# Side-chain swaps in a minibinder against an interleukin-20-like protein

The target is an interleukin-20-like protein from Chondrichthyes, possibly a single domain of it.

Target sequence: MRLLNDATFRSIPAEESCCFLNHLLRFYVENVFKHYTPTSDLIKRKTSSLANSFLSVKRDLRQCHAQRKCNCGEQSRAQIKKIQNAFEMLDQRAATVKAYSEVDILIRWMHGFQRN

Starting binder sequence: SFKKLEAEAAVVFYLIAAELEGIISEENLEKLIEILLNDKELQEEFKELASEDPLEAVKAYMKKHGIKTLDD

Modelled complex:
């Protein structure tokens, strides 16, 4: 059972996609990447670089929407909460493994959004 | 910036998941990152294999390159 499934993203109205993706990026930075504490300097540098890239994409998403705010509606907020709850219901290690293994899904969603 | 994220992120994230699951050690995670990020062809091969089952792809890749898993 995946945290991030395509049916969830397809249910988000197009005008709410920016906000939905911004919250997911924030969720990953704050709850997945921050709690991974490797001892290897190489791995630390790579994970820090990736976290900064997520923050950069997050900033670019807001800029792409021309001066308007990224706004969530009821549907996008409900789906974000659903993902957060599913993450929190898993044992923390299992949740982290699942979140890392599903980042490619989030990247695909962001790529599709930026093309619009 | 976004293209770099795609090329590096999937590989690194799959390997981190494997390390957290106990399939590989942190030392082997470091070695695999160096191997995959320094060879674009291997990186693409790994990404295609991992699209179905990322953790099984890590196991198969380590066996192919003679790197022992913690489960074995």
């Amino acid at each position: 059972m995946r945290l991030l499934n395509d049916a969830t993203f397809r249910s988000i109205p197009a005008e709410e996609s920016c906000c939905f993706l911004n919250h997911l990026l924030r969720f990953y930075v704050e709850n997945v990447f921050k709690h991974y504490t490797p001892t290897s300097d190489l791995i630390k540098r790579k994970t820090s670089s990736l976290a900064n890239s997520f923050l950069s994409v997050k900033r670019d998403l807001r800029q792409c929407h021309a001066q308007r705010k990224c706004n969530c509606g009821e549907q996008s907020r409900a789906q974000i909460k659903k993902i957060q709850n599913a993450f929190e219901m898993l044992d923390q290690r299992a949740a982290t493994v699942k979140a890392y293994s599903e980042v490619d899904i989030l990247i695909r969603w962001m790529h599709g959004f930026q093309r619009n | 910036s976004f293209k770099k994220l795609e090329a590096e992120a999937a590989v690194v994230f799959y390997l981190i998941a494997a390390e957290l699951e106990g399939i590989i050690s942190e030392e082997n995670l470091e070695k695999l990152i160096e191997i995959l990020l320094n060879d674009k062809e291997l990186q693409e091969e790994f990404k295609e294999l991992a699209s179905e089952d990322p953790l099984e792809a890590v196991k198969a890749y380590m066996k192919k390159h003679g790197i022992k898993t913690l489960d074995d």

All structures and outcomes here were computed, not measured, with each effect judged by comparing predicted interfaces.

## 1. L20I and L29M

With L20I in binder helix 1 and L29M in helix 2, the modelled interaction got stronger. I20 stayed against the target's Y36 and Y100 but traded T96 for V97, and the backbone hydrogen bond to R93 dropped out. M29 met target I43, as leucine had. Both positions stayed hydrophobic, so the gain may reflect shape. This mutant became the running best.

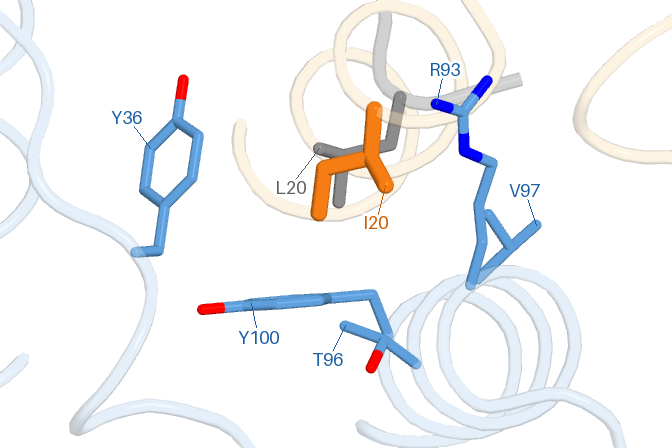
L20I beside target Y36, R93, T96, V97 and Y100, with the old side chain gray, the new one orange and target residues blue. Throughout, dashed lines are the polar contacts of just the one model drawn; only those that persist from model to model count as bonds in the text.

## 2. E6Y and Y14A

Swapping in E6Y and Y14A, both in helix 1, left the ranking about level. Y6 gave up glutamate's hydrogen bond to target H111 and leaned on D104 instead. A14 lost tyrosine's contacts with target S101 and D104. The new ring may have made up for the old one, but neither swap was kept.

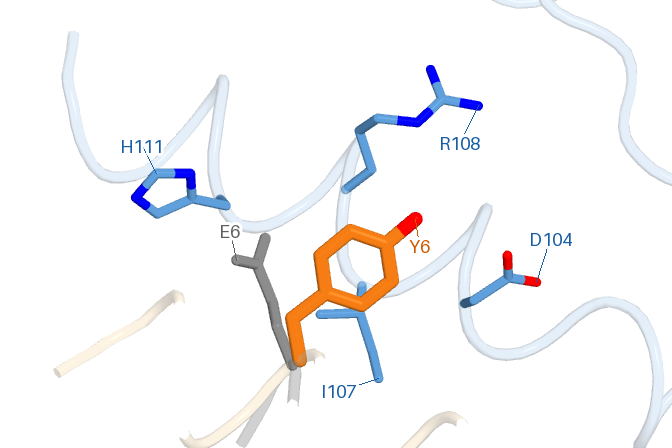
E6Y near target D104, I107, R108 and H111.

## 3. F2D and E19Q

The helix 1 pair F2D and E19Q was predicted to improve binding. F2 had touched target V57, M110 and H111, whereas D2 reached only H111. Q19 formed a hydrogen bond with target Y36, which glutamate had merely grazed. That bond is a plausible source of the gain, though the swaps were not separated. Both entered the running best.

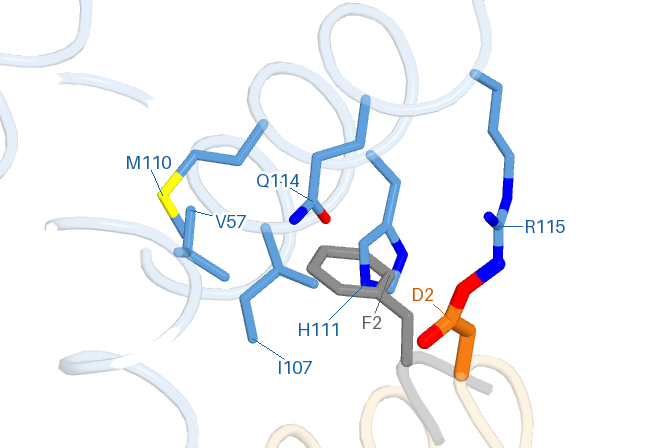
F2D with target V57, I107, M110, H111, Q114 and R115.

## 4. I20M and M29A

The mutant carrying I20M and M29A ranked lower and was dropped. M20 kept target Y36 and Y100, adding H35 and T96 in place of V97. A29 was too short to reach target I43, and binder F13 slipped from target F33 and F54. Losing this hydrophobic cover may have outweighed methionine's reach.

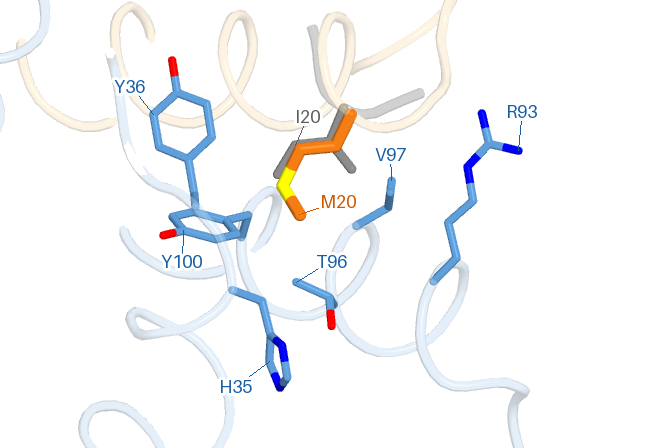
I20M among target H35, Y36, R93, T96, V97 and Y100.

## 5. Y14S and E30L

Y14S in helix 1 with E30L in helix 2 was expected to hurt. S14 lost the hydrogen bond to target D104 and only brushed S101. L30 still touched target S40 and I43, but leucine cannot replace glutamate's hydrogen bond to S40. Binder Q19's bond to target Y36 also vanished. Since alanine had been tolerated at 14, suspicion leans toward E30L, although the accompanying swaps differed. Neither was kept.

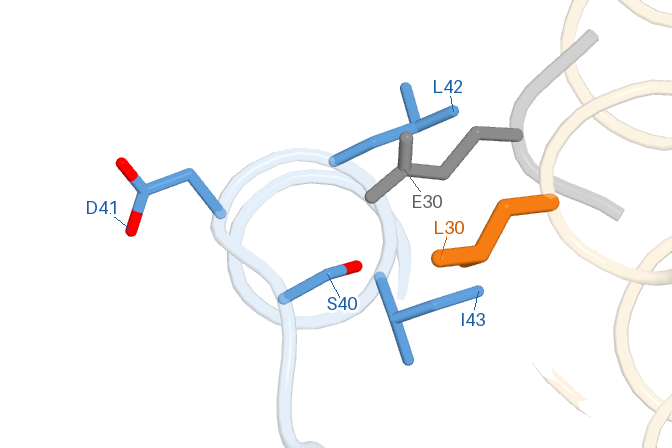
E30L next to target S40, D41, L42 and I43.

## 6. F13P and E26A

F13P in helix 1 and E26A in helix 2 made little predicted difference. P13 retained target L50, Y100 and V103 but lost F33 and F54. A26 gave up the hydrogen bonds to the target's T39–S40 loop. Proline usually strains a helix, so the tolerance is surprising; new contacts from binder E8 and V12 around target K46 may have compensated. The running best stood.

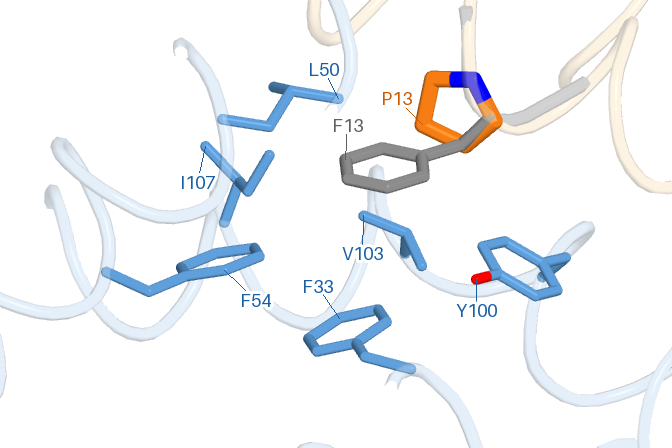
F13P facing target F33, L50, F54, Y100, V103 and I107.

## 7. E21L and E26K

Combining E21L, late in helix 1, with E26K ranked far lower, and the mutant was discarded. No reliable binding mode emerged. E21 had rested on target V97, and E26 had hydrogen-bonded to T39 and S40. Since alanine was tolerated at 26, lysine's length or positive charge may be the problem rather than the lost bonds, though L21 could also be responsible.

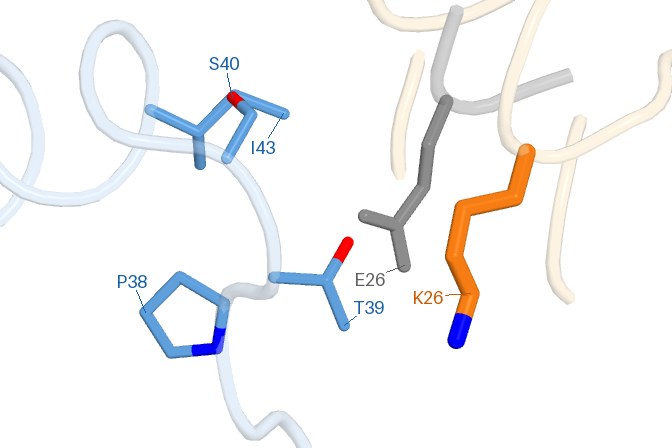
E26K by target P38, T39, S40 and I43.

## 8. Q19I and E34L

After Q19I in helix 1 and E34L in helix 2, the modelled interaction was essentially unchanged. I19 replaced the hydrogen bond to target Y36 with nonpolar contact, while binder E26 gained a bond to that tyrosine. L34 touched target L42, as glutamate had. Extra hydrophobicity brought no evident benefit, and neither swap was adopted.

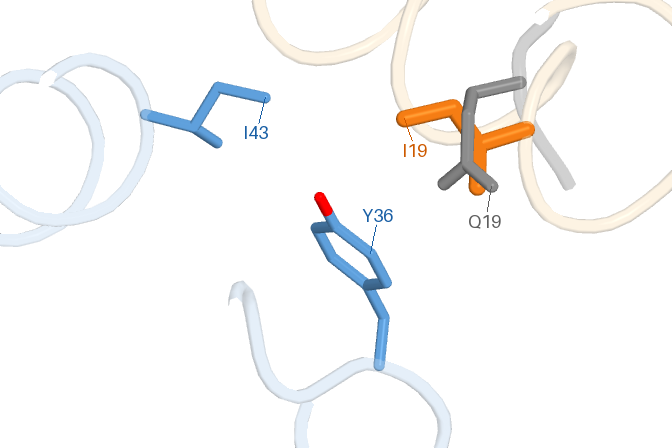
Q19I with target Y36 and I43.

## 9. I33V and L55H

I33V in helix 2 plus L55H in helix 4 was predicted to destabilize the complex. The shorter V33 left target L42 and K46 for I43, which binder E26 and E30 stopped touching. H55 lost leucine's light contact with target V97. Both swaps removed nonpolar surface, a possible explanation, and both were set aside.

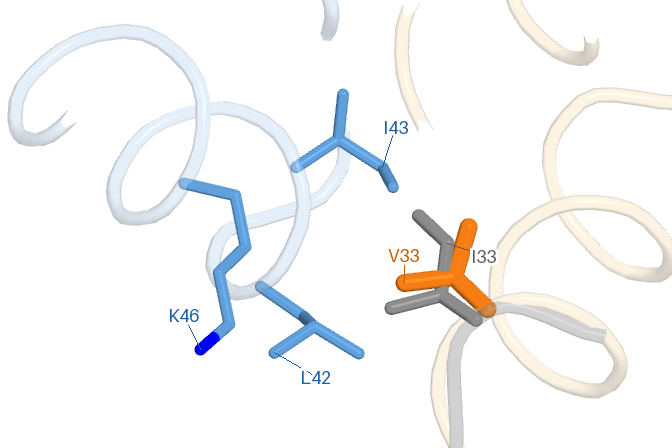
I33V near target L42, I43 and K46.

## 10. E21Q and I33R

With E21Q and I33R, the modelled interaction became much weaker. The binder could not be placed with confidence, so its new contacts are unknown. Q21 is similar in size to glutamate, whereas R33 puts a long, positive side chain where isoleucine met target L42 and K46. That makes arginine the likelier cause. The running best stayed.

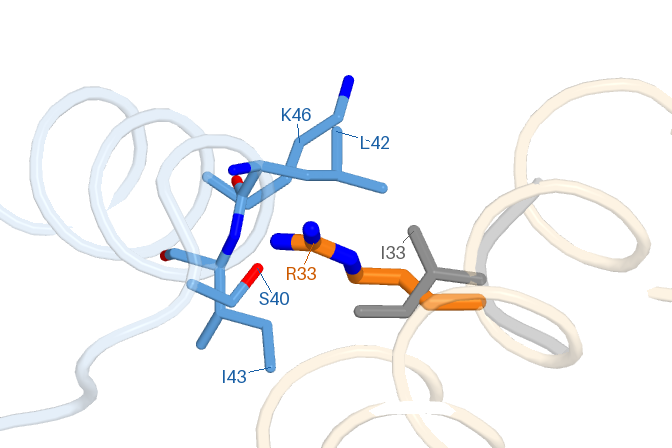
I33R, laid onto the earlier design's pose, with target S40, L42, I43 and K46.

## 11. A10T and E21A

A10T and E21A, both in helix 1, were predicted to stabilize the complex. T10 just reached target D104, where alanine had made no lasting contact. A21 preserved both the backbone hydrogen bond to target R93 and the contact with V97, so glutamate's side chain seemed dispensable. These small contact changes hardly explain the gain. The pair was carried forward.

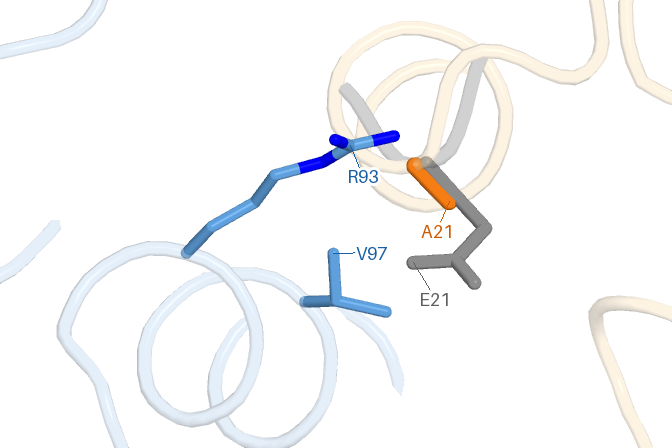
E21A beside target R93 and V97.

## 12. L5D and A9F

The helix 1 swaps L5D and A9F ranked about even with the running best, which remained in place. D5 lost leucine's contact with target S53, while F9 spread from L50 onto S49 and S53. The ring evidently had room, and its gain may have offset the loss at 5.

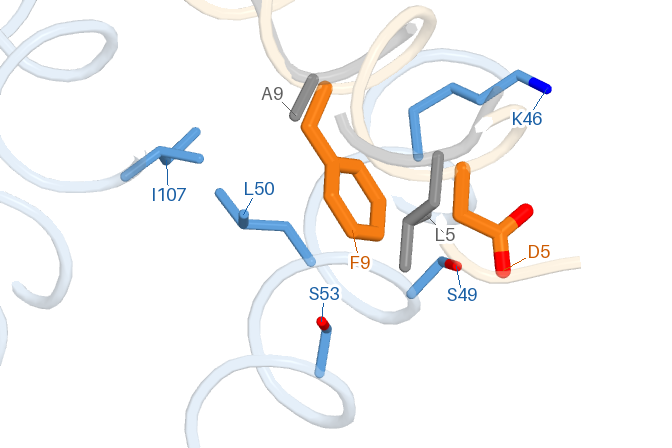
A9F and L5D along target K46, S49, L50, S53 and I107.

## 13. A17V and Q19L

A17V with Q19L, again in helix 1, was predicted to impair binding severely and was dropped. The model found no dependable arrangement. A17 had sat against target Y100, where branched valine may not fit. L19 cannot make glutamine's hydrogen bond to target Y36, but neither could the tolerated isoleucine, which points tentatively to crowding at 17.

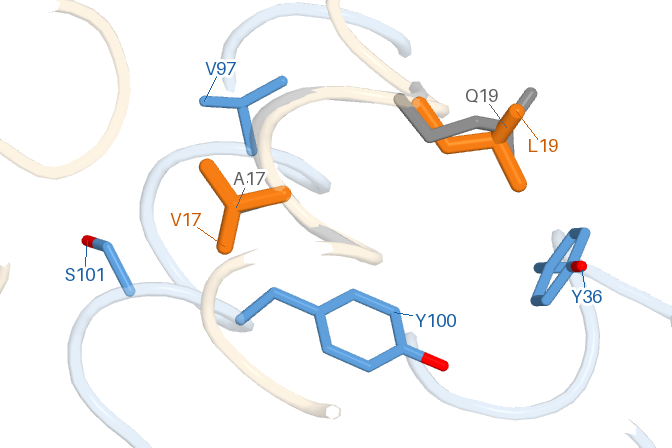
A17V and Q19L near target Y36, V97, Y100 and S101.

## 14. G22V and E30K

G22V, in the loop after helix 1, and E30K together ranked far lower. The binder's placement became uncertain. G22 had skimmed target R93, and valine may restrict a turn that glycine allows. K30 reversed the charge of the residue bonded to target S40. Either could be responsible, and neither was kept.

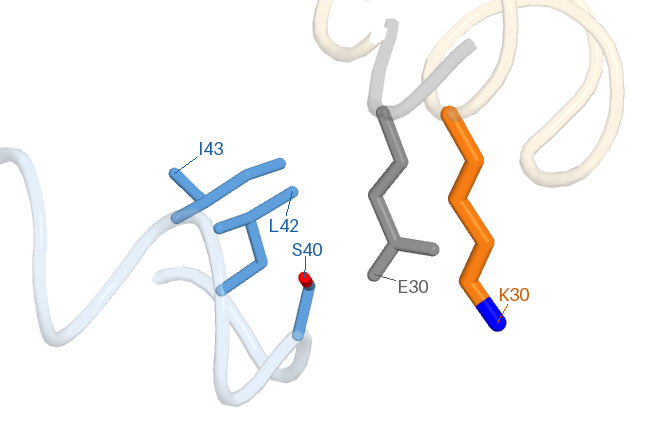
E30K, laid onto the earlier design's pose, with target S40, L42 and I43.

## 15. A9R and A21E

A9R together with the reversion A21E was expected to hurt, leaving the running best unchanged. R9 touched only target L50, as alanine had, bringing a charge to a nonpolar spot. E21 kept the backbone bond to target R93 but lost V97, and binder E6 came away from target I107 and H111. The result fits a preference for alanine at 21 without isolating it.

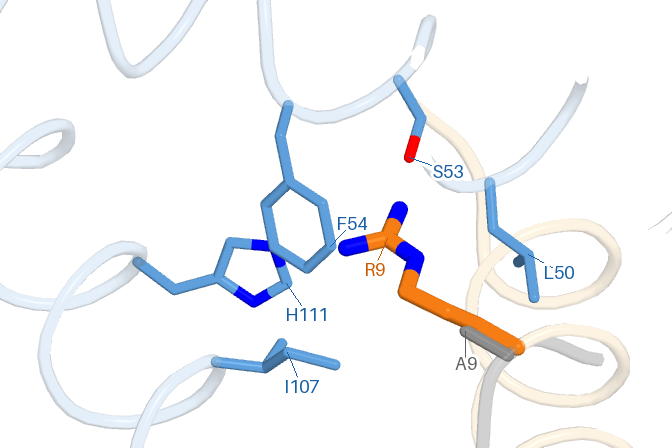
A9R with target L50, S53, F54, I107 and H111.

## 16. F13Q and Y14W

With the helix 1 neighbours swapped to F13Q and Y14W, the modelled interaction got stronger. Q13 held target L50, Y100 and V103 while releasing F33, F54 and I107. W14 lay against target S101 and D104, hydrogen-bonding to the S101 backbone instead of D104. Binder T10 also settled onto D104. Tryptophan's broad ring and NH donor may suit this polar surface, though the credit cannot be divided. Both swaps were kept.

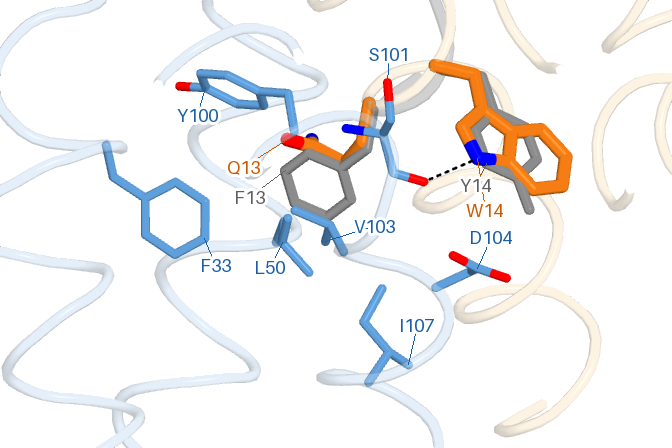
F13Q and Y14W against target F33, L50, Y100, S101, V103, D104 and I107.

## The final design

The best design overall combined F2D, A10T, F13Q, Y14W, E19Q, L20I, E21A and L29M. It ranked far higher than the start, with a confidently predicted interface.

Final sequence: SDKKLEAEATVVQWLIAAQIAGIISEENMEKLIEILLNDKELQEEFKELASEDPLEAVKAYMKKHGIKTLDD

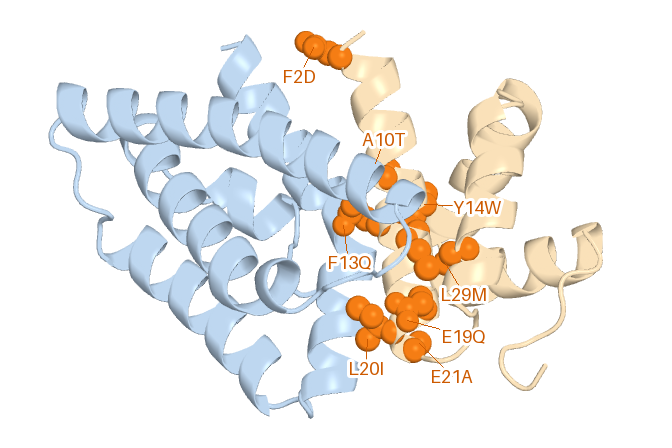
The final complex, with the target pale blue, the binder pale orange and side chains that differ from the start as orange spheres.

## What the predictions favor

Every swap came paired, so these preferences are inferences. Binder helix 1 covers the target's Y36, V97 and Y100, and the predictions favor hydrophobic isoleucine at 16 and 20, with small alanine at 17 and 21. Toward target S101 and D104, they favor threonine at 10 and an aromatic hydrogen-bond donor at 14. Glutamine suits 19, beside target Y36, although isoleucine was tolerated. Phenylalanine appears unnecessary at 2 and 13.

In helix 2, the predictions favor sizeable nonpolar side chains at 29 and 33 for target I43 and L42, and glutamates at 26 and 30 for the T39–S40 loop, though 26 tolerated alanine.

They argue against positive charges at binder positions 9, 26, 30 and 33, shorter side chains at 29 and 33, and added bulk at 17 and 22.